Student: The target is the Roadblock/LAMTOR2 domain-containing protein from Halolamina: MSELDAEPIHTALADRLGTALRGVIVYDGTGIDHSLRADVADQYTEEAVRSFVDNSIVHQLDAPTVEESFELGSLEAVVRTFERSWVVRVADGPKRGCLFSVERDEDVTMAAVEDGIEIVQDVLPE

The starting nanobody, numbered sequentially along its chain, is: QVQLVESGGGLVQAEGSLRLSCLVSGDMSNFLLIGWYRQAPGKQREFVARILRRGRKDYADSVRGRFTISKDNSKKTLYLQMGSLQPEDTAVYYCRLLTKDDYWGQGTQVTVSS

This is the structural model for those sequences.
């Protein structure tokens, strides 16, 4: 089992996203590690983080049905757009992946989110 | 353990060029990123350029098109080729290697005179 470590991924994303990066969660089955911006850390309970990861895994396990129906290749990431943030999931296997959240401020664009996806894909452990 | 030693800094006239080197001693086989950061007097350290684990290269907007990052795995050396240098590029330049641990060099001074 790979050791989960969200901090280096947070560091890699922060170089691009700066203070707009709200946090990073890495998961592998039941294993979770996270690195949250200080103000965000005050808002989240461990139970909330686990529920979010569990929900993400459920959706991740459904991806093969969509992939097999279209000739678009593998589903690499899902972006959920909320009023105040984007929440992005980058899959790295059936139950493994990375979630990161980005503020929706006037100066942050979808190009930054797309860069974030590519950064995560490049740095995730094998 | 890993050590990083920068070299190649110095004084250069505006519009000049400079090449920085960073020699990595120790194991870098599991790195997530290796890169250059800089800190001008009275300012916070800022990102300049980096190479990620699988080869993605990122540049700060202020240097894109003027600086080129590269590495030579056989020599365990990271390079930063700096062209079209301007006075605002004056800073101490640091090499960084991120594995599960975060390693920094001692820095090398670059001074660009007008």
């Amino acid at each position: 089992m790979s050791e989960l470590d969200a901090e280096p991924i947070h560091t890699a994303l922060a170089d691009r996203l700066g203070t707009a990066l709200r946090g990073v969660i890495v998961y592998d089955g039941t294993g979770i590690d996270h690195s949250l911006r200080a103000d965000v850390a005050d808002q989240y309970t461990e139970e909330a983080v686990r529920s979010f990861v569990d929900n993400s895994i459920v959706h991740q396990l459904d991806a093969p049905t969509v992939e097999e129906s279209f000739e678009l290749g593998s589903l690499e990431a899902v972006v959920r757009t909320f009023e105040r943030s984007w929440v992005v999931r980058v899959a790295d296997g059936p139950k493994r992946g990375c979630l990161f959240s980005v503020e929706r401020d006037e100066d942050v664009t979808m190009a930054a989110v797309e860069d974030g996806i590519e950064i995560v894909q490049d740095v995730l452990p094998e | 353990q890993v050590q990083l030693v920068e070299s190649g800094g110095g004084l250069v006239q505006a519009e000049g060029s400079l090449r920085l080197s960073c020699l990595v001693s120790g194991d870098m086989s599991n790195f997530l990123l290796i890169g250059w950061y800089r800190q001008a007097p009275g300012k916070q350290r800022e990102f300049v350029a980096r190479i990620l684990r699988r080869g993605r290269k990122d540049y700060a907007d202020s240097v894109r098109g003027r600086f080129t990052i590269s590495k030579d795995n056989s020599k365990k050396t990271l390079y930063l080729q700096m062209g079209s240098l301007q006075p605002e590029d004056t800073a101490v330049y640091y090499c960084r290697l991120l594995t599960k641990d975060d390693y920094w060099g001692q820095g090398t001074q670059v001074t660009v005179s007008s």

Tutor: Every structure and outcome here comes from computer prediction, with nothing measured in a lab.

Student: What do Leu52→Arg and Arg54→Leu do in the nanobody's CDR2?

Tutor: They are predicted to impair binding severely, leaving no reliable pose. Leu52 rests against target Ile119, Asp122 and Val123, a largely hydrophobic patch that probably suits a charge poorly. Leucine at 54 also cannot reproduce arginine's side-chain hydrogen bonds to the target backbone.

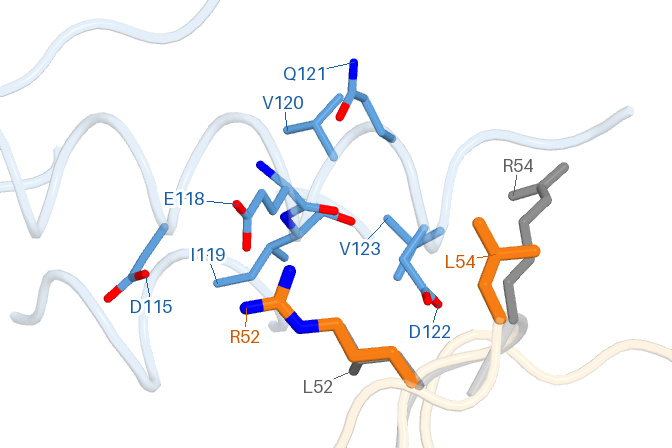
Leu52→Arg and Arg54→Leu near target Ile119, Asp122 and Val123, with old side chains gray, new ones orange and target residues blue. Dashes in these pictures mark polar contacts in a single prediction; the discussion ignores those that don't recur across predictions.

Student: And Arg50→Leu with Arg56→Lys?

Tutor: The calculation strongly disfavors them and cannot place the nanobody. Arg50 forms a salt bridge with target Asp15, which leucine cannot do. Lysine keeps the charge at 56 but may not span target Asp115 and Glu118 as arginine does.

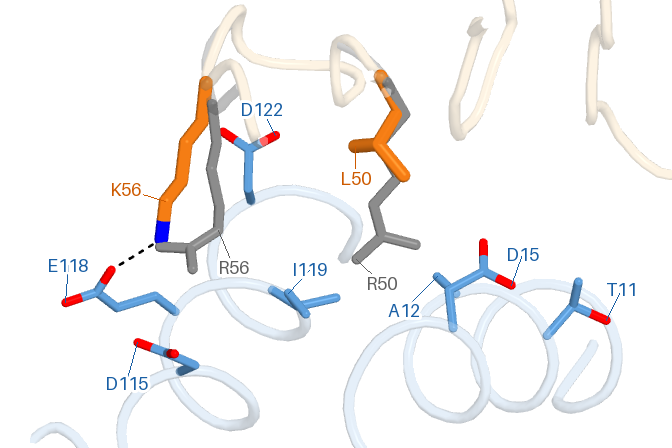
Arg50→Leu and Arg56→Lys with target Asp15, Asp115 and Glu118.

Student: Next is Arg56→Tyr, with Arg96→Phe in CDR3.

Tutor: Predicted binding is greatly reduced, and the pose becomes uncertain. Arg96 only grazes target Thr11 and Asp15, so losing Arg56's salt bridges is the likelier cause, though neither substitution is tested alone.

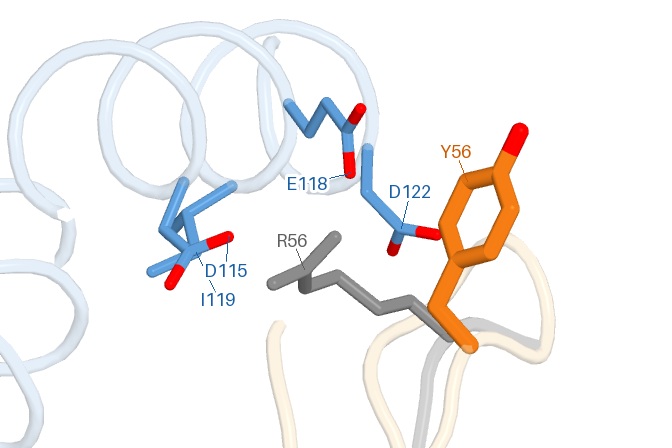
Arg56→Tyr beside target Asp115, Glu118 and Ile119.

Student: What about Arg53→Asp and Arg96→Asn?

Tutor: These are heavily disfavored, with no dependable complex. Arg53 lies against target Val123 and hydrogen-bonds to the backbone there and at Leu124. Aspartate is shorter, and nearby target Asp122 and Glu126 may repel it.

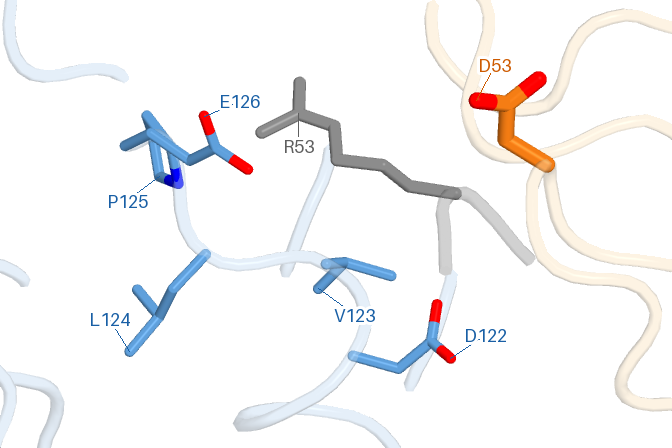
Arg53→Asp near target Asp122, Val123 and Glu126.

Student: This round combines Leu32→Thr in CDR1 with Arg53→Thr, Arg56→Ile and Arg96→Pro.

Tutor: Predicted binding falls sharply, and no clear pose emerges. Threonine makes Leu32's contact with target Pro8 and Val123 more polar, Ile56 cannot form salt bridges, and proline may distort its strand. The blame cannot be divided.

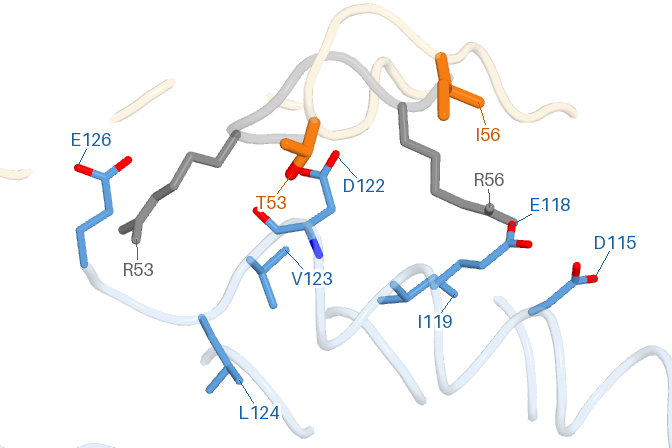
Arg53→Thr and Arg56→Ile with target Asp115, Glu118 and Val123.

Student: How do Arg54→Tyr and Gly55→His fare?

Tutor: The pair is predicted to impair binding badly, leaving the position unresolved. The backbone at both sites hydrogen-bonds to target Asp122. Glycine permits tight turns, so histidine may disturb that arrangement.

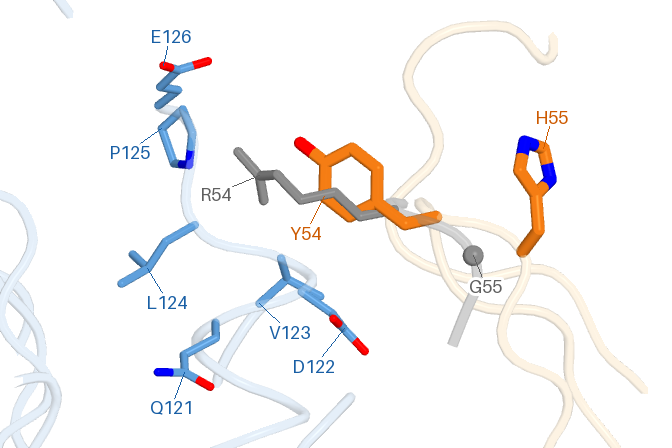
Arg54→Tyr and Gly55→His around target Gln121, Asp122 and Leu124.

Student: And Arg50→Tyr with Gly55→Leu?

Tutor: The calculation disfavors them by a wide margin and finds no convincing fit. Tyrosine removes the charge facing target Asp15, while leucine may strain the same glycine turn.

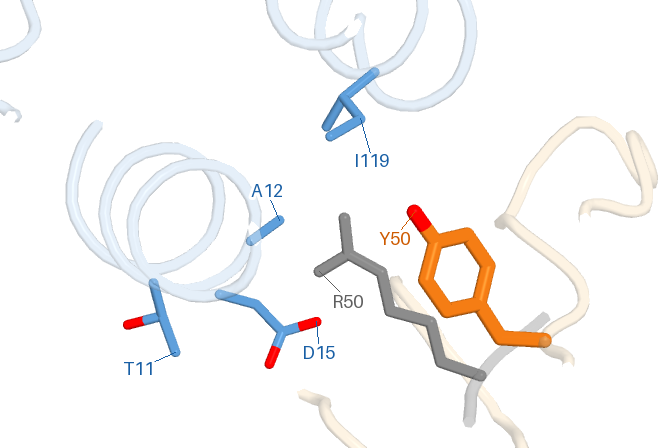
Arg50→Tyr beside target Ala12 and Asp15.

Student: What follows from Arg54→Phe and Leu98→Ile?

Tutor: Predicted binding is reduced, and the nanobody sits differently. Phe54 meets the target's Arg50 instead of Asp122, and Ile98 meets target Leu61 instead of Pro8 and Thr11. Losing Arg54's hydrogen bonds may loosen the original placement. The starting design remains the baseline.

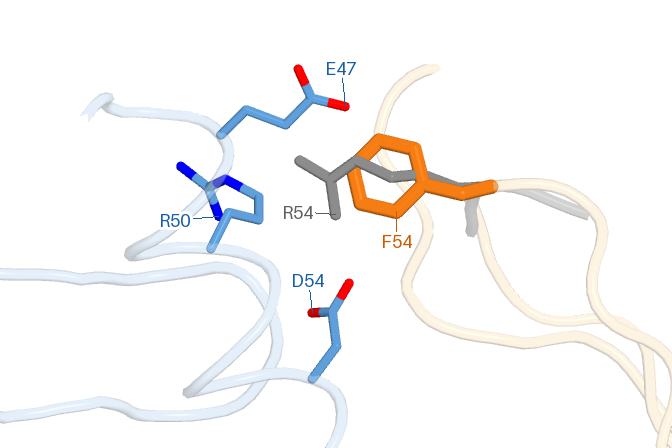
Arg54→Phe with the target's Glu47, Arg50 and Asp54.

Student: Now take Leu52→Phe, Arg53→Thr, Arg54→Val and Leu98→Glu.

Tutor: Together they are strongly disfavored, without a trustworthy pose. Phenylalanine may crowd the patch around target Ile119, CDR2 loses long hydrogen-bond donors, and Glu98 would bring negative charge near target Glu7.

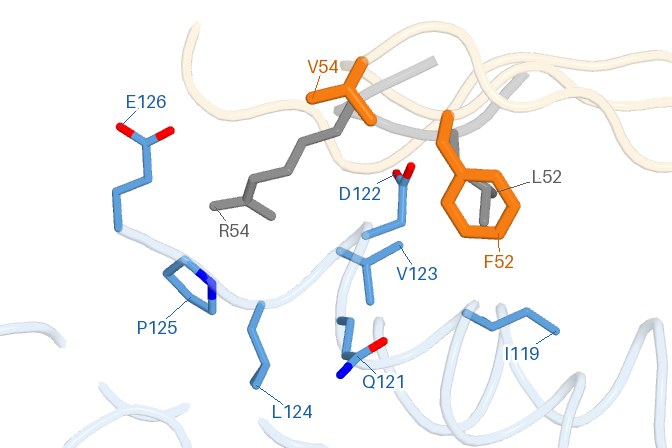
Leu52→Phe and Arg54→Val near target Ile119, Asp122 and Val123.

Student: What about Phe31→Ile and Arg54→Lys?

Tutor: Predicted binding is essentially unchanged, so the baseline stays. Neither residue at 31 touches the target consistently. Lys54 retains hydrogen bonds to the backbone of target Gln121 and Leu124 and contacts Glu126, although the nanobody's Arg53 loses its bond to Leu124. Lysine seems an adequate donor here.

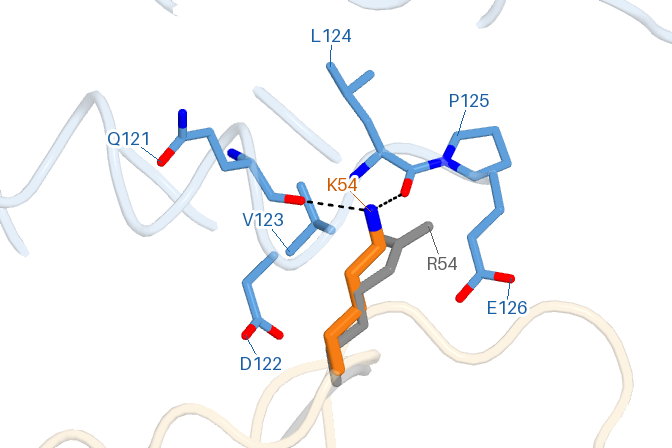
Arg54→Lys with target Gln121, Leu124 and Glu126.

Student: And Arg54→Lys paired with Leu32→Val?

Tutor: This pair is favored by the calculation and becomes the baseline. Val32 keeps leucine's contacts with target Pro8 and Val123, and Lys54 bonds much as in the previous round. That comparison hints that the smaller valine fits better, but it is never isolated, and the contacts show no obvious gain.

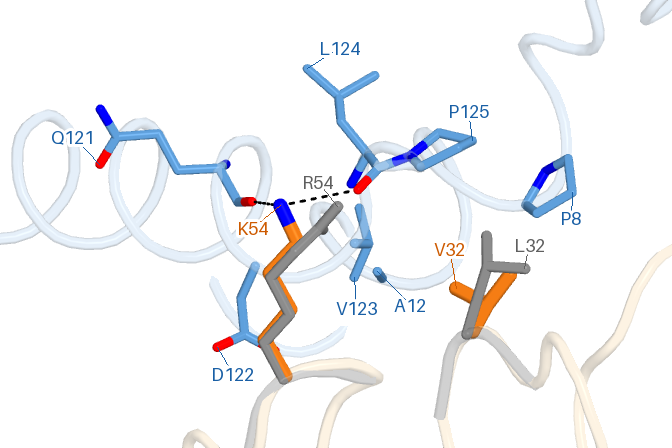
Leu32→Val and Arg54→Lys with target Pro8, Gln121, Val123 and Leu124.

Student: What do Lys57→Ile and Leu98→Lys do?

Tutor: They are predicted to improve binding, and both carry forward. Lys98 still lies along target Pro8 and Thr11, while its charged tip adds a salt bridge to Glu7. That plausibly explains the gain, though Ile57, with no steady target contact, could act indirectly. The nanobody's Gly55 meanwhile loses its bond to target Asp122.

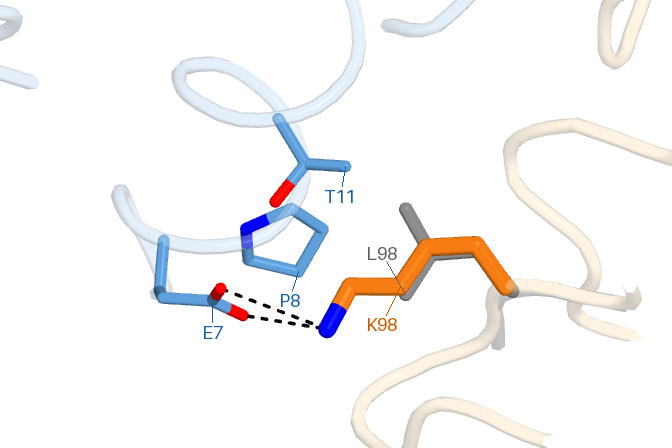
Leu98→Lys beside target Glu7, Pro8 and Thr11.

Student: From there, how about Leu52→Arg and Lys98→Ser?

Tutor: Predicted binding is drastically reduced, with no settled pose. Serine gives up the salt bridge to target Glu7, and arginine again puts a charge against target Ile119 and Val123. Either could be responsible.

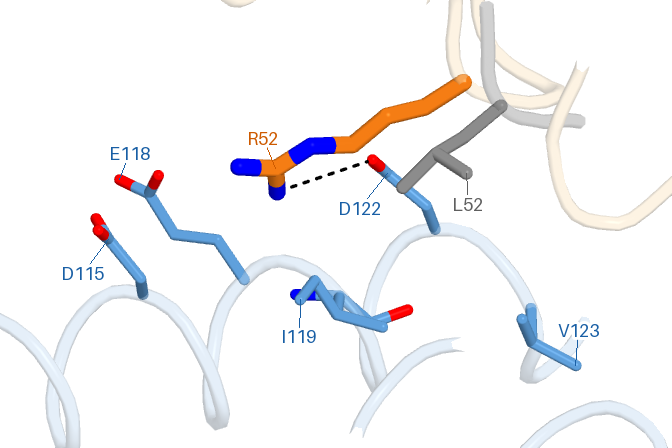
Leu52→Arg near target Ile119, Asp122 and Val123.

Student: Next come Val32→Phe, Lys54→Ser, Arg56→Asn and Lys100→Asn.

Tutor: The set is heavily disfavored, and the placement is unreliable. Lys100 only brushes target Asp5, Glu7 and Pro8, but Asn56 forfeits salt bridges, Ser54 probably falls short of the target backbone, and Phe32 may be too bulky.

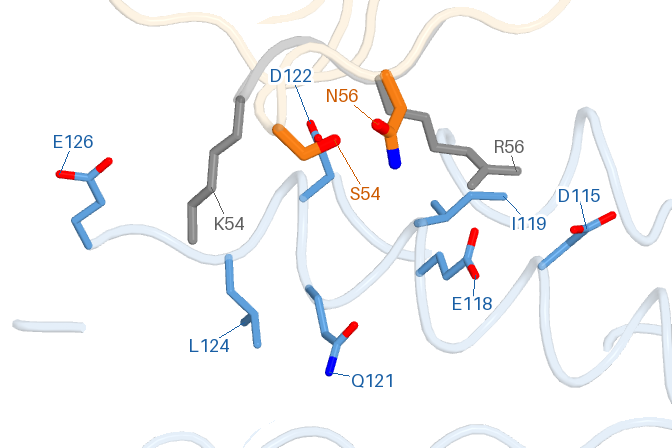
Lys54→Ser and Arg56→Asn with target Asp115, Glu118, Gln121 and Leu124.

Student: And Arg53→Thr with Lys54→Thr?

Tutor: A large reduction in binding is predicted, with no credible pose. Threonine can donate a hydrogen bond, but it probably lacks the reach to the backbone of target Gln121, Val123 and Leu124, and it offers no charge to this acidic region.

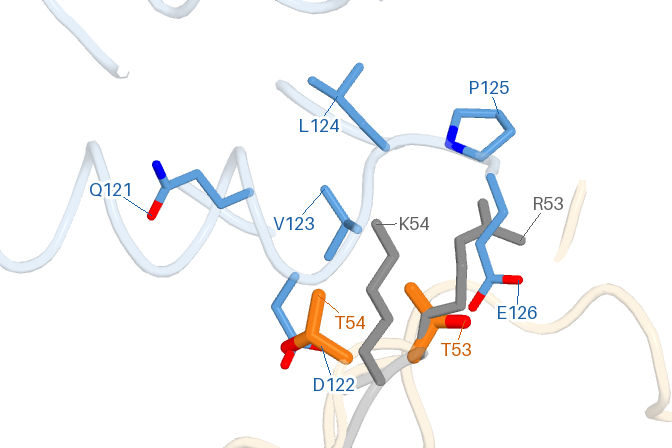
Arg53→Thr and Lys54→Thr around target Gln121, Val123 and Leu124.

Student: What about Arg53→Trp and Asp58→Pro?

Tutor: The calculation strongly disfavors them and leaves the complex ill-defined. Tryptophan replaces a flexible, charged chain against target Val123 with a rigid ring. Asp58 hardly reaches target Ile119, but proline could deform the strand leaving CDR2.

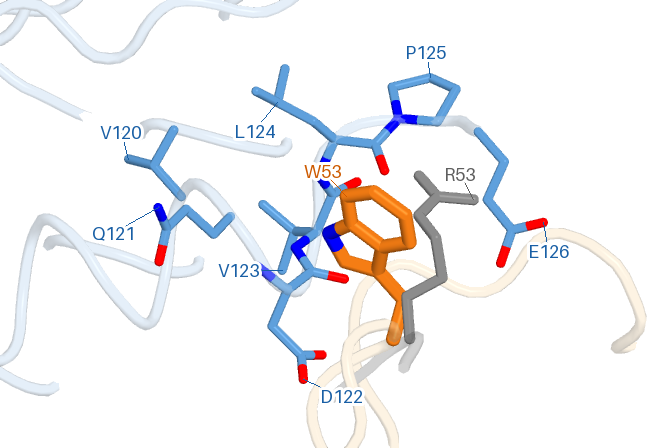
Arg53→Trp near target Asp122, Val123 and Leu124.

Student: How do Phe31→Ile, Leu33→Phe, Arg50→Lys and Arg53→Lys fare?

Tutor: Predicted binding is improved, and all are kept. Phe33 extends leucine's contact with target Ala12 to Thr11. Lys50 preserves the salt bridge to target Asp15 and the hydrogen bond to Ala12's backbone. Lys53 stays against target Val123 but no longer bonds to its backbone, and Ile31 makes no lasting contact. At target Asp122, Gly55 regains its bond while Lys54 loses a backbone-to-backbone one. Phenylalanine's broader contact may help, but no substitution can be credited alone.

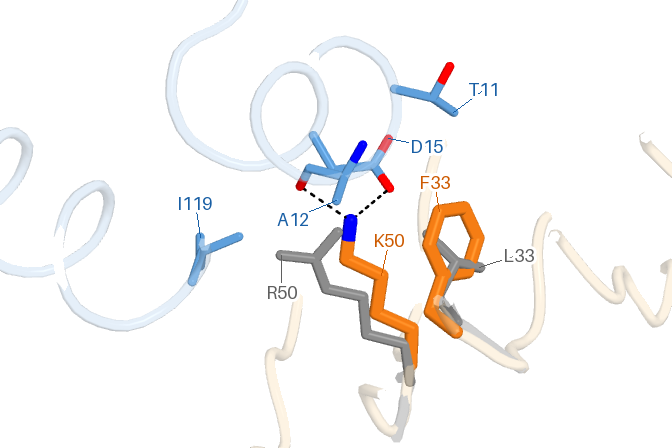
Leu33→Phe and Arg50→Lys with target Thr11, Ala12 and Asp15.

Student: Which design comes out best overall?

Tutor: That last one, with a confidently modelled interface and predicted binding far above the start: QVQLVESGGGLVQAEGSLRLSCLVSGDMSNIVFIGWYRQAPGKQREFVAKILKKGRIDYADSVRGRFTISKDNSKKTLYLQMGSLQPEDTAVYYCRLKTKDDYWGQGTQVTVSS

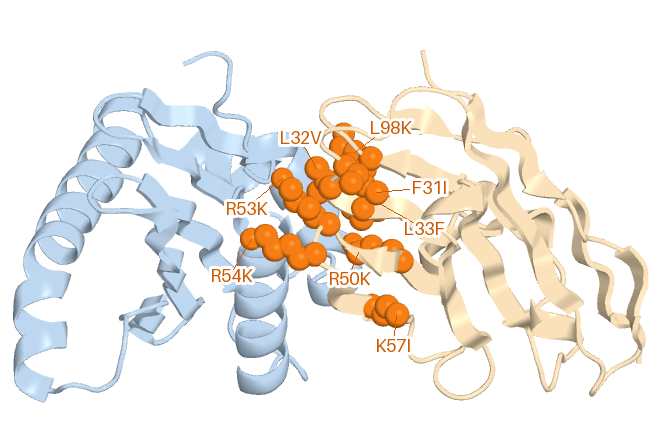
The final complex, with the target pale blue, the nanobody pale orange and side chains that differ from the start as orange spheres.

Student: So what does this target want from a binder?

Tutor: The predictions favor long, positive side chains around a small hydrophobic center. Along the target's N-terminal helix, that means Lys98 at Glu7 and lysine or arginine at 50 facing Asp15, which framework Tyr37 and Phe47 also contact. At the target's C-terminal end, it means Arg56 at Asp115 and Glu118, lysine or arginine at 53 and 54, and Gly55 in a turn whose backbone grips Asp122. Between them, Val32, Phe33 and Leu52 cover target Pro8, Ala12, Ile119 and Val123.

The designs the calculation disfavors lose those positive charges, add acidic residues, replace Gly55, or put charge or bulk at 52. Since substitutions always come in groups, each individual preference remains an inference.